The target is a transposase from Pseudomonadota, possibly just one domain of it.

Target sequence: MKVTTIGIDLAKNVFQLHGVNAQGKIVLKKQLRREAMLMFFVNLPPCCIGMEACGCSHYWARKLRSLGHDVKLMAPQFVKPYVKTNKNDEADAEAICEAVMRPNMRFVPVKTEEQQSILAQGLRIKLIVN

Starting binder, a minibinder of 82 residues: MSREERVARILVRMRRTEGEDAGVEAGAEIARSSDYLYRYAMEVGKRDPRAKRYGKIIKKNKGDSEVLKAAIRAFLRLLAAQ

Predicted complex (target, then binder):
């Protein structure tokens, strides 16, 4: 079945994927190492991808968008209510997948590489001056 | 045989004889300096939509080595399987 939405839980060494089709049925459950991410998604037809906004998620959002996917980031506090069971990577990925599909979900803008560089320079300048 | 096809066949041969990474690295150098891989991917894409997808990614991402190489690797694998 064609996957339309994927929630990705970005763990330290293993990324958990939970994917559903247009009818909301589970069609993808997979773990990927960091090194396998681009090859998996280059071969996947464009779909909606949700992730929590965190340290490395902006990098992955940019890369997956370059592969043609529709990537949306969400603040963790807006994903938390969708966790149905005790926390584990599969439950977190499922919650992310469900949350990204909700109408009126608030998304965090994905920063460009330049925007992240400018913010870092601005913070350094402020600390030096102050 | 078109120039685009000849270049692609050289890369597939290099992939087979010197390893996949060698073919991908050579392909990335070519894609940064020309549209040969893009044009051939569009030609193959007339019969295989996956090639069209890879070609568009290659064309749009010449400045992102990781994304560029992933698409080239996928394209060379597709060609090698045919």
């Amino acid at each position: 079945m064609k996957v339309t939405t994927i929630g990705i839980d970005l763990a330290k060494n293993v990324f958990q994927l939970h994917g559903v089709n247009a009818q909301g049925k589970i069609v993808l459950k997979k773990q990927l190492r960091r090194e396998a991410m681009l090859m998996f998604f280059v071969n996947l037809p464009p779909c909606c991808i949700g992730m929590e906004a965190c340290g490395c998620s902006h990098y992955w959002a940019r890369k997956l968008r370059s592969l043609g996917h529709d990537v949306k980031l969400m603040a963790p506090q807006f994903v938390k209510p969708y966790v149905k069971t005790n926390k584990n990577d599969e439950a977190d990925a499922e919650a992310i997948c469900e949350a990204v599909m909700r109408p009126n979900m608030r998304f965090v803008p994905v920063k460009t590489e330049e925007q992240q560089s400018i913010l870092a320079q601005g913070l350094r300048i402020k600390l030096i001056v102050n | 045989m078109s120039r685009e096809e000849r270049v692609a066949r050289i890369l597939v041969r290099m992939r087979r004889t010197e390893g996949e990474d060698a073919g991908v690295e050579a392909g990335a150098e070519i894609a940064r300096s020309s549209d040969y891989l893009y044009r051939y991917a569009m030609e193959v894409g007339k019969r295989d939509p996956r090639a069209k997808r890879y070609g568009k990614i290659i064309k749009k991402n010449k400045g992102d080595s990781e994304v560029l190489k992933a698409a080239i690797r996928a394209f060379l694998r597709l060609l090698a399987a045919q």

Every structure and every effect on binding described here is predicted by computer, and none is measured.

## Position 53

What happens when Arg53, in the binder's fourth helix, becomes phenylalanine? Arg53Phe is predicted to be harmful. It exchanges a positively charged hydrogen-bond donor for a nonpolar ring, but neither the starting binder nor the mutant settles reliably on the target, so no contact explains the loss. The starting binder remains the working design.

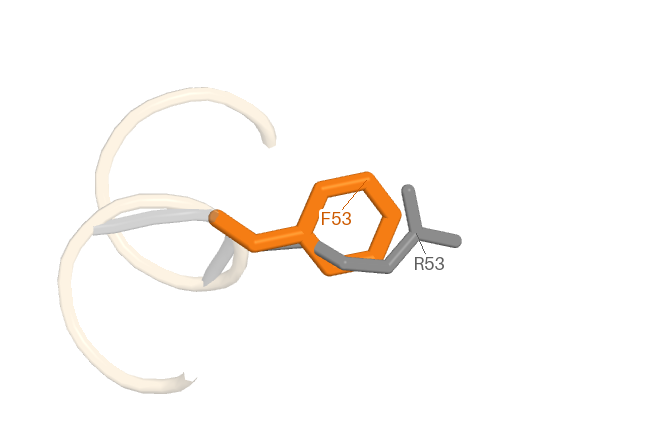
Arg53Phe, with the old binder laid onto the new pose and no target residue near enough to draw; close-ups show old side chains in gray, new ones in orange and target residues in blue. Each close-up shows one of several predicted models, with close polar atoms joined by dashes; only those that persist from model to model count as bonds in the text.

## Position 80

Does a negative charge near the end of the binder's fifth helix matter? Ala80Glu is predicted to be harmless, though it brings no gain. The binder's placement is uncertain with either residue, and the working design keeps its alanine.

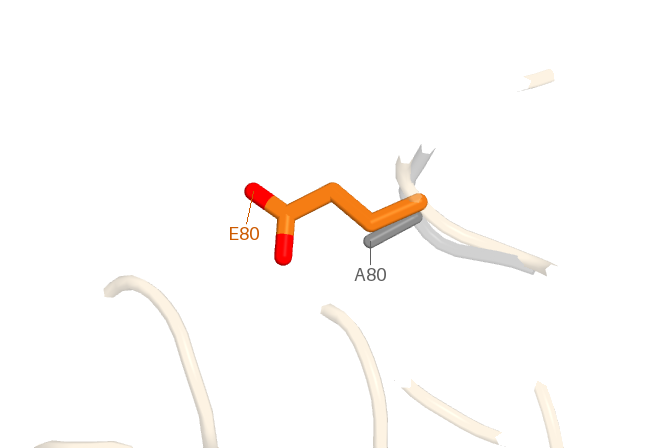
Ala80Glu, with no target residue in drawing range.

## Position 23

What about Gly23Ala, in the binder's second helix? The prediction is that it is harmless. Alanine generally suits a helix better than the more flexible glycine, but here the complex stays as poorly defined as before, and the replacement is not adopted.

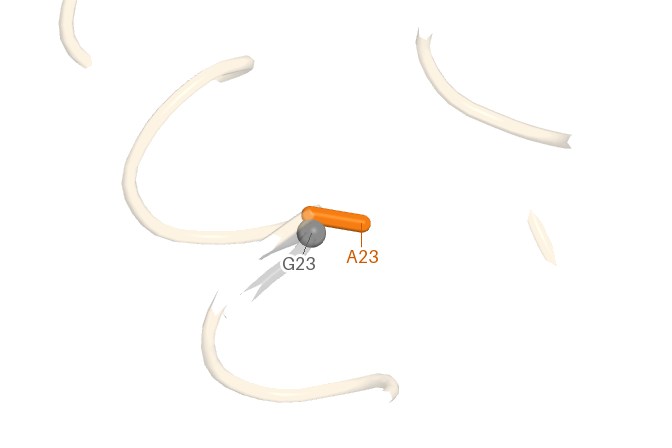
Gly23Ala, with no target residue close enough to show.

## Positions 57, 66 and 77

How does the binder respond to Ile57Leu in its fourth helix, together with Glu66Gln and Arg77Lys in its fifth? The set is predicted to be harmful and is dropped. Each new residue resembles the old one, although glutamine gives up a negative charge. With the replacements made together and no dependable pose on either side, none can be singled out.

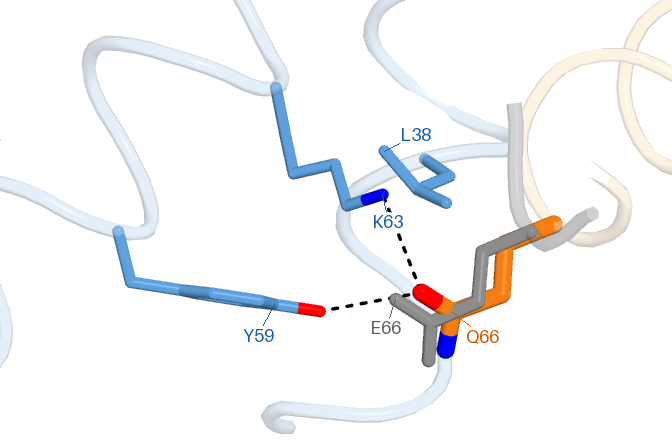
Glu66Gln, with the target's Leu38, Tyr59 and Lys63.

## Position 73

What does an aromatic ring do in place of Arg73, in the binder's fifth helix? Arg73Tyr is predicted to be harmful, so arginine stays. Tyrosine is stiffer and uncharged, but with both complexes uncertain we cannot say whether either property is the cause.

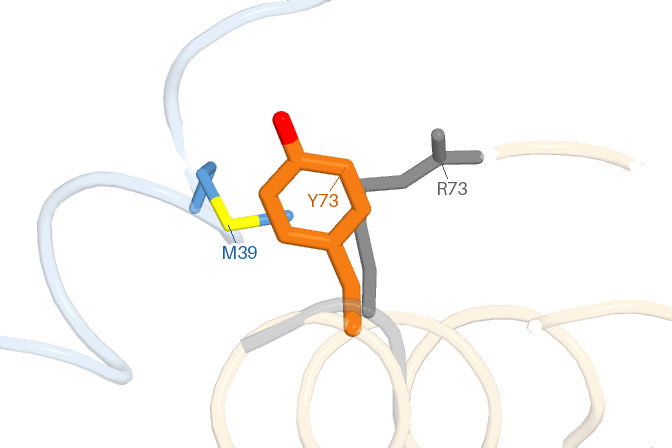
Arg73Tyr, with the target's Met39.

## Positions 61, 66 and 70

Suppose the binder takes Asn61Lys in a loop, and Glu66Asp and Ala70Phe in its fifth helix: what follows? This mutant is predicted to be harmful and is set aside. It adds a positive charge, shortens an acidic side chain and introduces a bulky ring all at once. There is still no trustworthy interface from which to judge the parts.

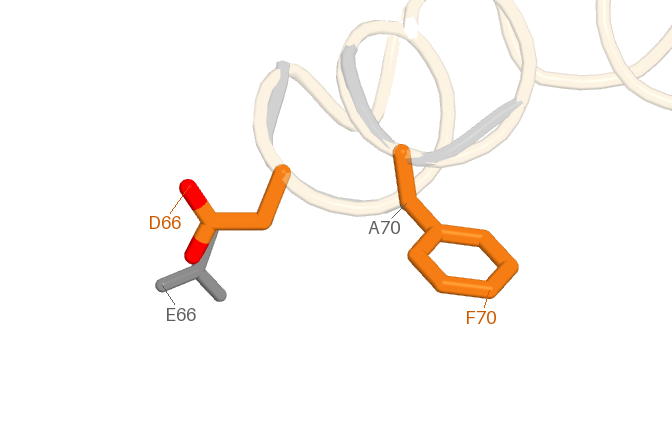
Glu66Asp and Ala70Phe, with the old binder laid onto the new pose and no target residue near enough to draw.

## Position 74

What comes of enlarging Ala74, in the binder's fifth helix, to leucine? Ala74Leu is predicted to be harmful. Extra nonpolar bulk pays only where there is room for it, and two uncertain poses cannot tell us how much room there is. The working design is unchanged.

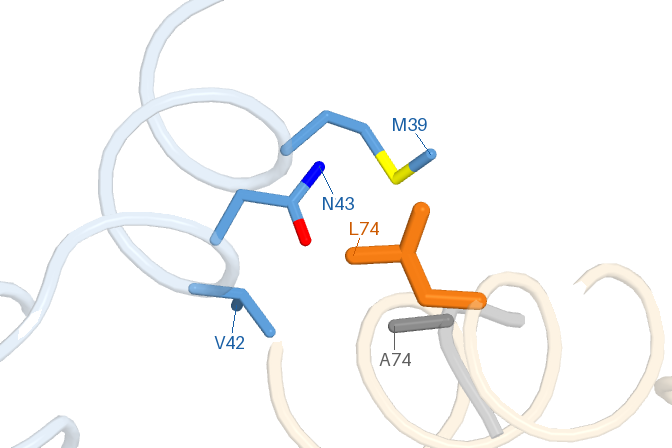
Ala74Leu, with the target's Met39, Val42 and Asn43.

## Position 54

How much can one hydroxyl group in the binder's fourth helix matter? Tyr54Phe, which removes it, is predicted to be helpful. For the first time the binder has a well-defined place on the target, with Phe54 resting against Val42 in a target helix. A plausible reading is that the plain ring suits this nonpolar neighbour, or the binder's own packing, better than a ring with a polar tip. This mutant becomes the working design.

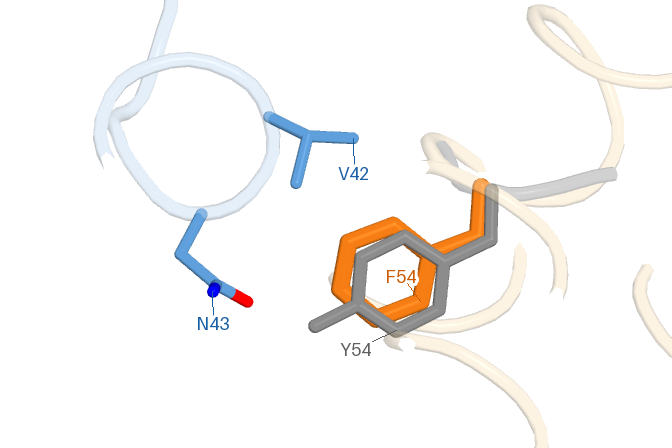
Tyr54Phe, with the target's Val42 and Asn43.

## Position 15

What does Arg15Met do in the binder's first helix? It is predicted to be harmful. Arg15 has no consistent contact with the target, yet with methionine the binder's placement becomes uncertain again. The contacts do not explain this; the charge may matter to the binder's own structure. Arginine is retained.

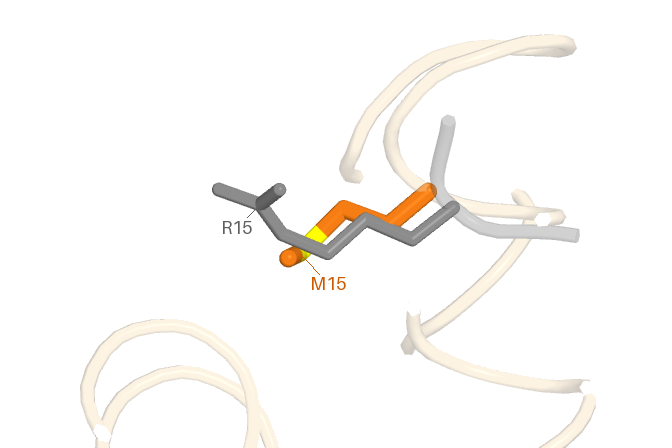
Arg15Met, with no target residue in drawing range.

## Position 53 again

How does Arg53Phe fare in a binder that carries Phe54? The replacement is predicted to be very harmful. In the working design, Arg53 hydrogen-bonds to the backbone of the target's Phe41, Val42, Leu44 and Leu67, and lies against Pro46.

Arginine's broad tip can donate hydrogen bonds in several directions, so it probably ties together backbone carbonyls where target helices give way to loops. Phenylalanine has no such donors, and the mutant has no reliable pose. Arg53 stays.

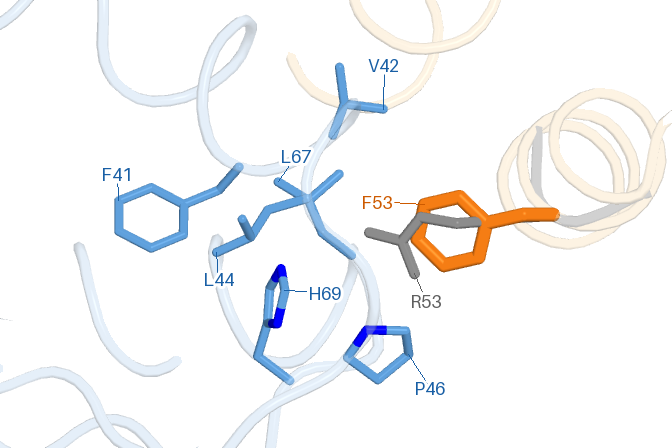
Arg53Phe, with the mutant laid onto the earlier design's pose, beside the target's Phe41, Val42, Leu44, Pro46, Leu67 and His69.

## Positions 61, 73 and 77

What results from combining Asn61Leu in the binder's loop with Arg73Lys and Arg77Tyr in its fifth helix? Together they are predicted to be strongly harmful, and none is kept. Beforehand, Asn61 hydrogen-bonds to the backbone of the target's Ser66, while Arg73 leans on the target's Met39 and Arg77 just grazes it. Afterwards the complex is ill-defined. Leucine's side chain cannot make that hydrogen bond, and the other two replacements may disturb the fit around Met39, but their shares cannot be separated.

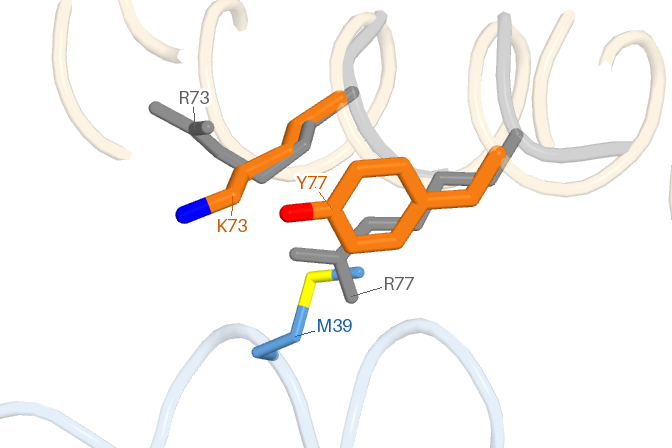
Arg73Lys and Arg77Tyr, with the target's Met39.

## Position 66

What if Glu66, in the binder's fifth helix, becomes nonpolar? Glu66Leu is predicted to be harmless. Glutamate forms a hydrogen bond with the target's Tyr59 and a salt bridge with its Lys63, whereas leucine only brushes Leu38 and Tyr59. The binder's Ala70 also loses touch with the target's Leu38.

Polar contacts can be worth less than they look, perhaps because water is almost as good a partner for these groups. With nothing gained, the working design keeps Glu66.

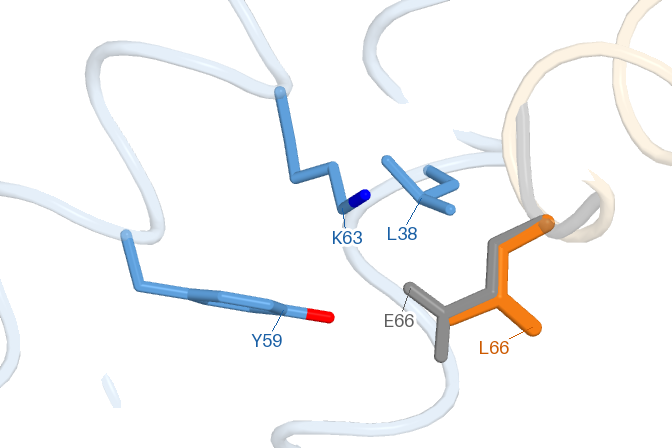
Glu66Leu, with the target's Leu38, Tyr59 and Lys63.

## Positions 18, 23 and 39

What is the effect of Glu18Gln, Gly23Ala and Arg39Glu, in the binder's first, second and third helices respectively? The combination is predicted to be very helpful and becomes the working design. None of these positions holds a lasting contact with the target before or after, and the binder's Ala70 actually loses its contact with the target's Leu38.

The contacts therefore do not account for the gain. A steadier helix or a better spread of charge might. Gly23Ala alone made no difference in the starting binder, but that was another background, so no single replacement earns the credit.

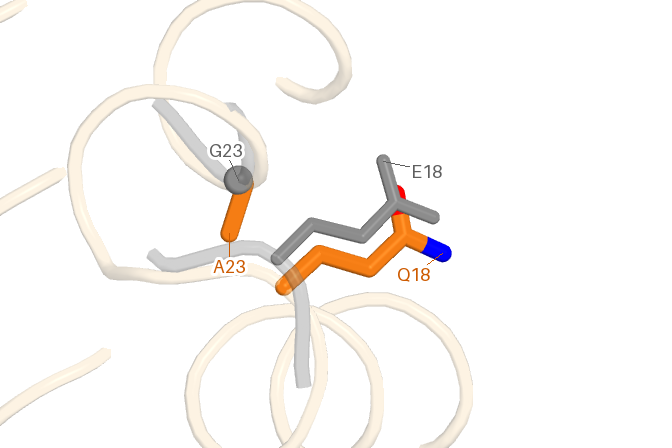
Glu18Gln and Gly23Ala, with no target residue close enough to show.

## Position 74 again

How does the present working design take Ala74Leu? Here it is predicted to be severely harmful. Ala74 sits against the target's Val42, and with leucine the binder no longer docks in a dependable way. Most likely the two chains approach so closely that a methyl group fits and a branched side chain does not. Alanine is kept.

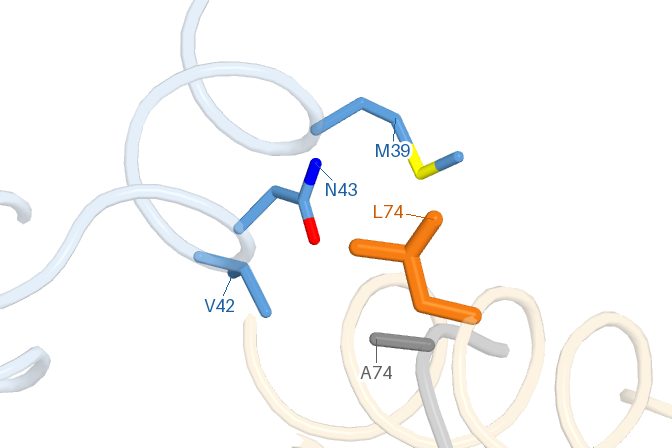
Ala74Leu, with the target's Met39, Val42 and Asn43.

## Position 10

What happens if a charged residue replaces Ile10 in the binder's first helix? Ile10Lys is predicted to be highly helpful. Neither residue makes a persistent contact with the target, so the interface offers no direct explanation. Lysine may be more comfortable in water, or may favor a binder shape that presents the interface well. The working design now carries Lys10.

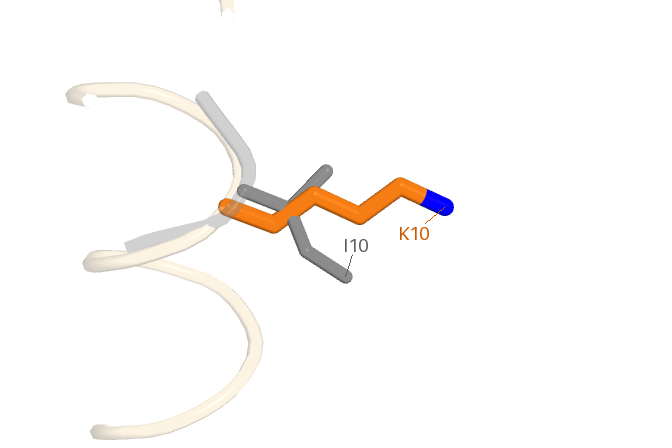
Ile10Lys, with no target residue in drawing range.

## Position 54 again

Does the size of the ring at binder position 54 matter? Phe54Trp is predicted to be harmless. Where phenylalanine presses on the target's Val42, tryptophan hydrogen-bonds to that residue's backbone, presumably through its ring NH, and the binder's Ala70 gains a contact with Val42. The exchange appears to be about even. It also suggests that tyrosine's drawback is particular to its hydroxyl, since another polar group is tolerated. Phe54 stays in the working design.

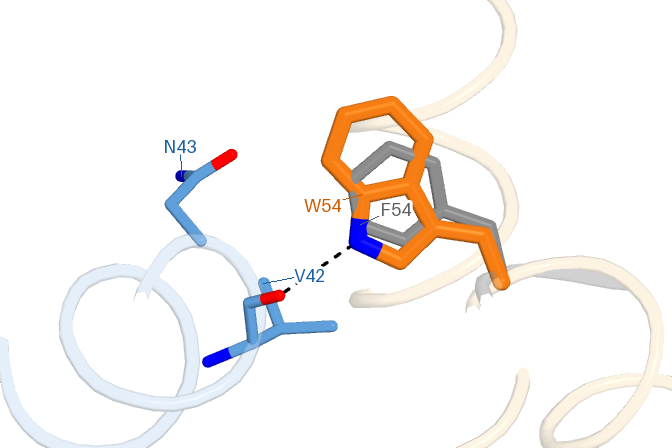
Phe54Trp, with the target's Val42 and Asn43.

## Methionine at position 53

What does a long, flexible but uncharged side chain do at binder position 53? Arg53Met is predicted to be very harmful and is not adopted. Methionine still reaches the target, lying against Asn43 and Leu44, but arginine's hydrogen bonds to the backbone of Phe41, Val42, Leu44 and Leu67 are gone, as is its contact with Pro46. Taken with phenylalanine, this suggests that the site needs arginine's charged, hydrogen-bonding tip, and that nonpolar contact is a poor substitute.

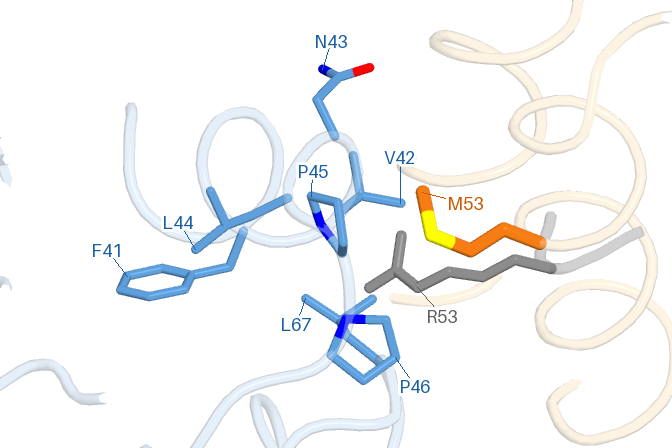
Arg53Met, with the target's Phe41, Val42, Asn43, Leu44, Pro45, Pro46 and Leu67.

## Position 71

And what of Ala71Met, in the binder's fifth helix? It is predicted to be strongly harmful. Ala71 makes only glancing contact with the target's Val42, which might look like space to fill, yet the mutant has no well-defined pose. Methionine probably crowds either the interface or the binder's own helices. The working design keeps Ala71.

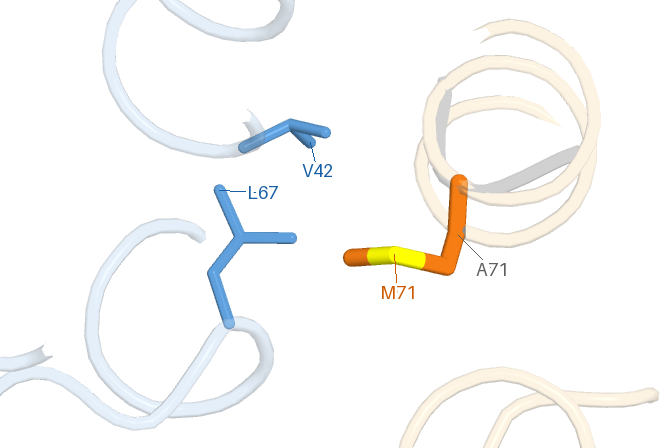
Ala71Met, with the target's Val42 and Leu67.

## What this target wants

The best design overall carries Ile10Lys, Glu18Gln, Gly23Ala, Arg39Glu and Tyr54Phe. It is predicted to bind far better than the starting binder, through a confidently modelled interface.

Final sequence: MSREERVARKLVRMRRTQGEDAAVEAGAEIARSSDYLYEYAMEVGKRDPRAKRFGKIIKKNKGDSEVLKAAIRAFLRLLAAQ

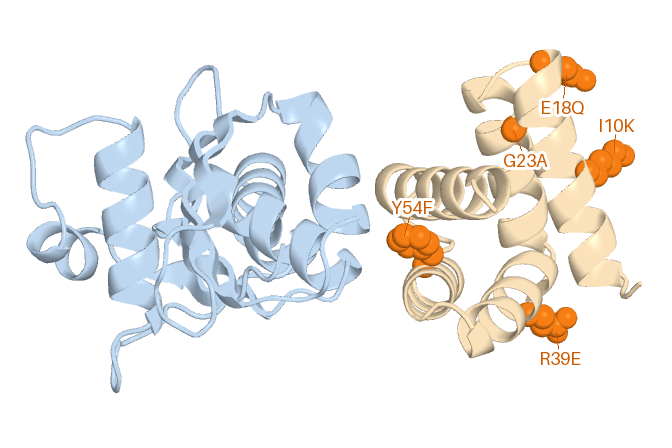
The whole final complex, with the target in pale blue, the binder in pale orange and the side chains that differ from the start as orange spheres.

The predictions favor a binder whose fourth and fifth helices, and the loop between them, carry the interface. Above all they favor arginine at position 53, hydrogen-bonded to the backbone of the target's Phe41, Val42, Leu44 and Leu67. At the target's Val42 they favor phenylalanine from position 54, with tryptophan about as good, and small alanines at 71 and 74.

Around this centre, the binder's Ile57, Val67 and Arg73 rest on the target's Leu67, Ser66 and Met39 respectively. The binder's Asn61 hydrogen-bonds to the target's Ser66, and its Asp64 and Glu66 form salt bridges with the target's Lys63, with Glu66 also bonding to Tyr59. These contacts are less well tested, and leucine serves about as well at 66.

Away from the interface, the predictions favor Lys10, the set of Gln18, Ala23 and Glu39, and keeping Arg15. They count against a nonpolar residue at 53, tyrosine at 54 or 73, and added bulk at 71 or 74.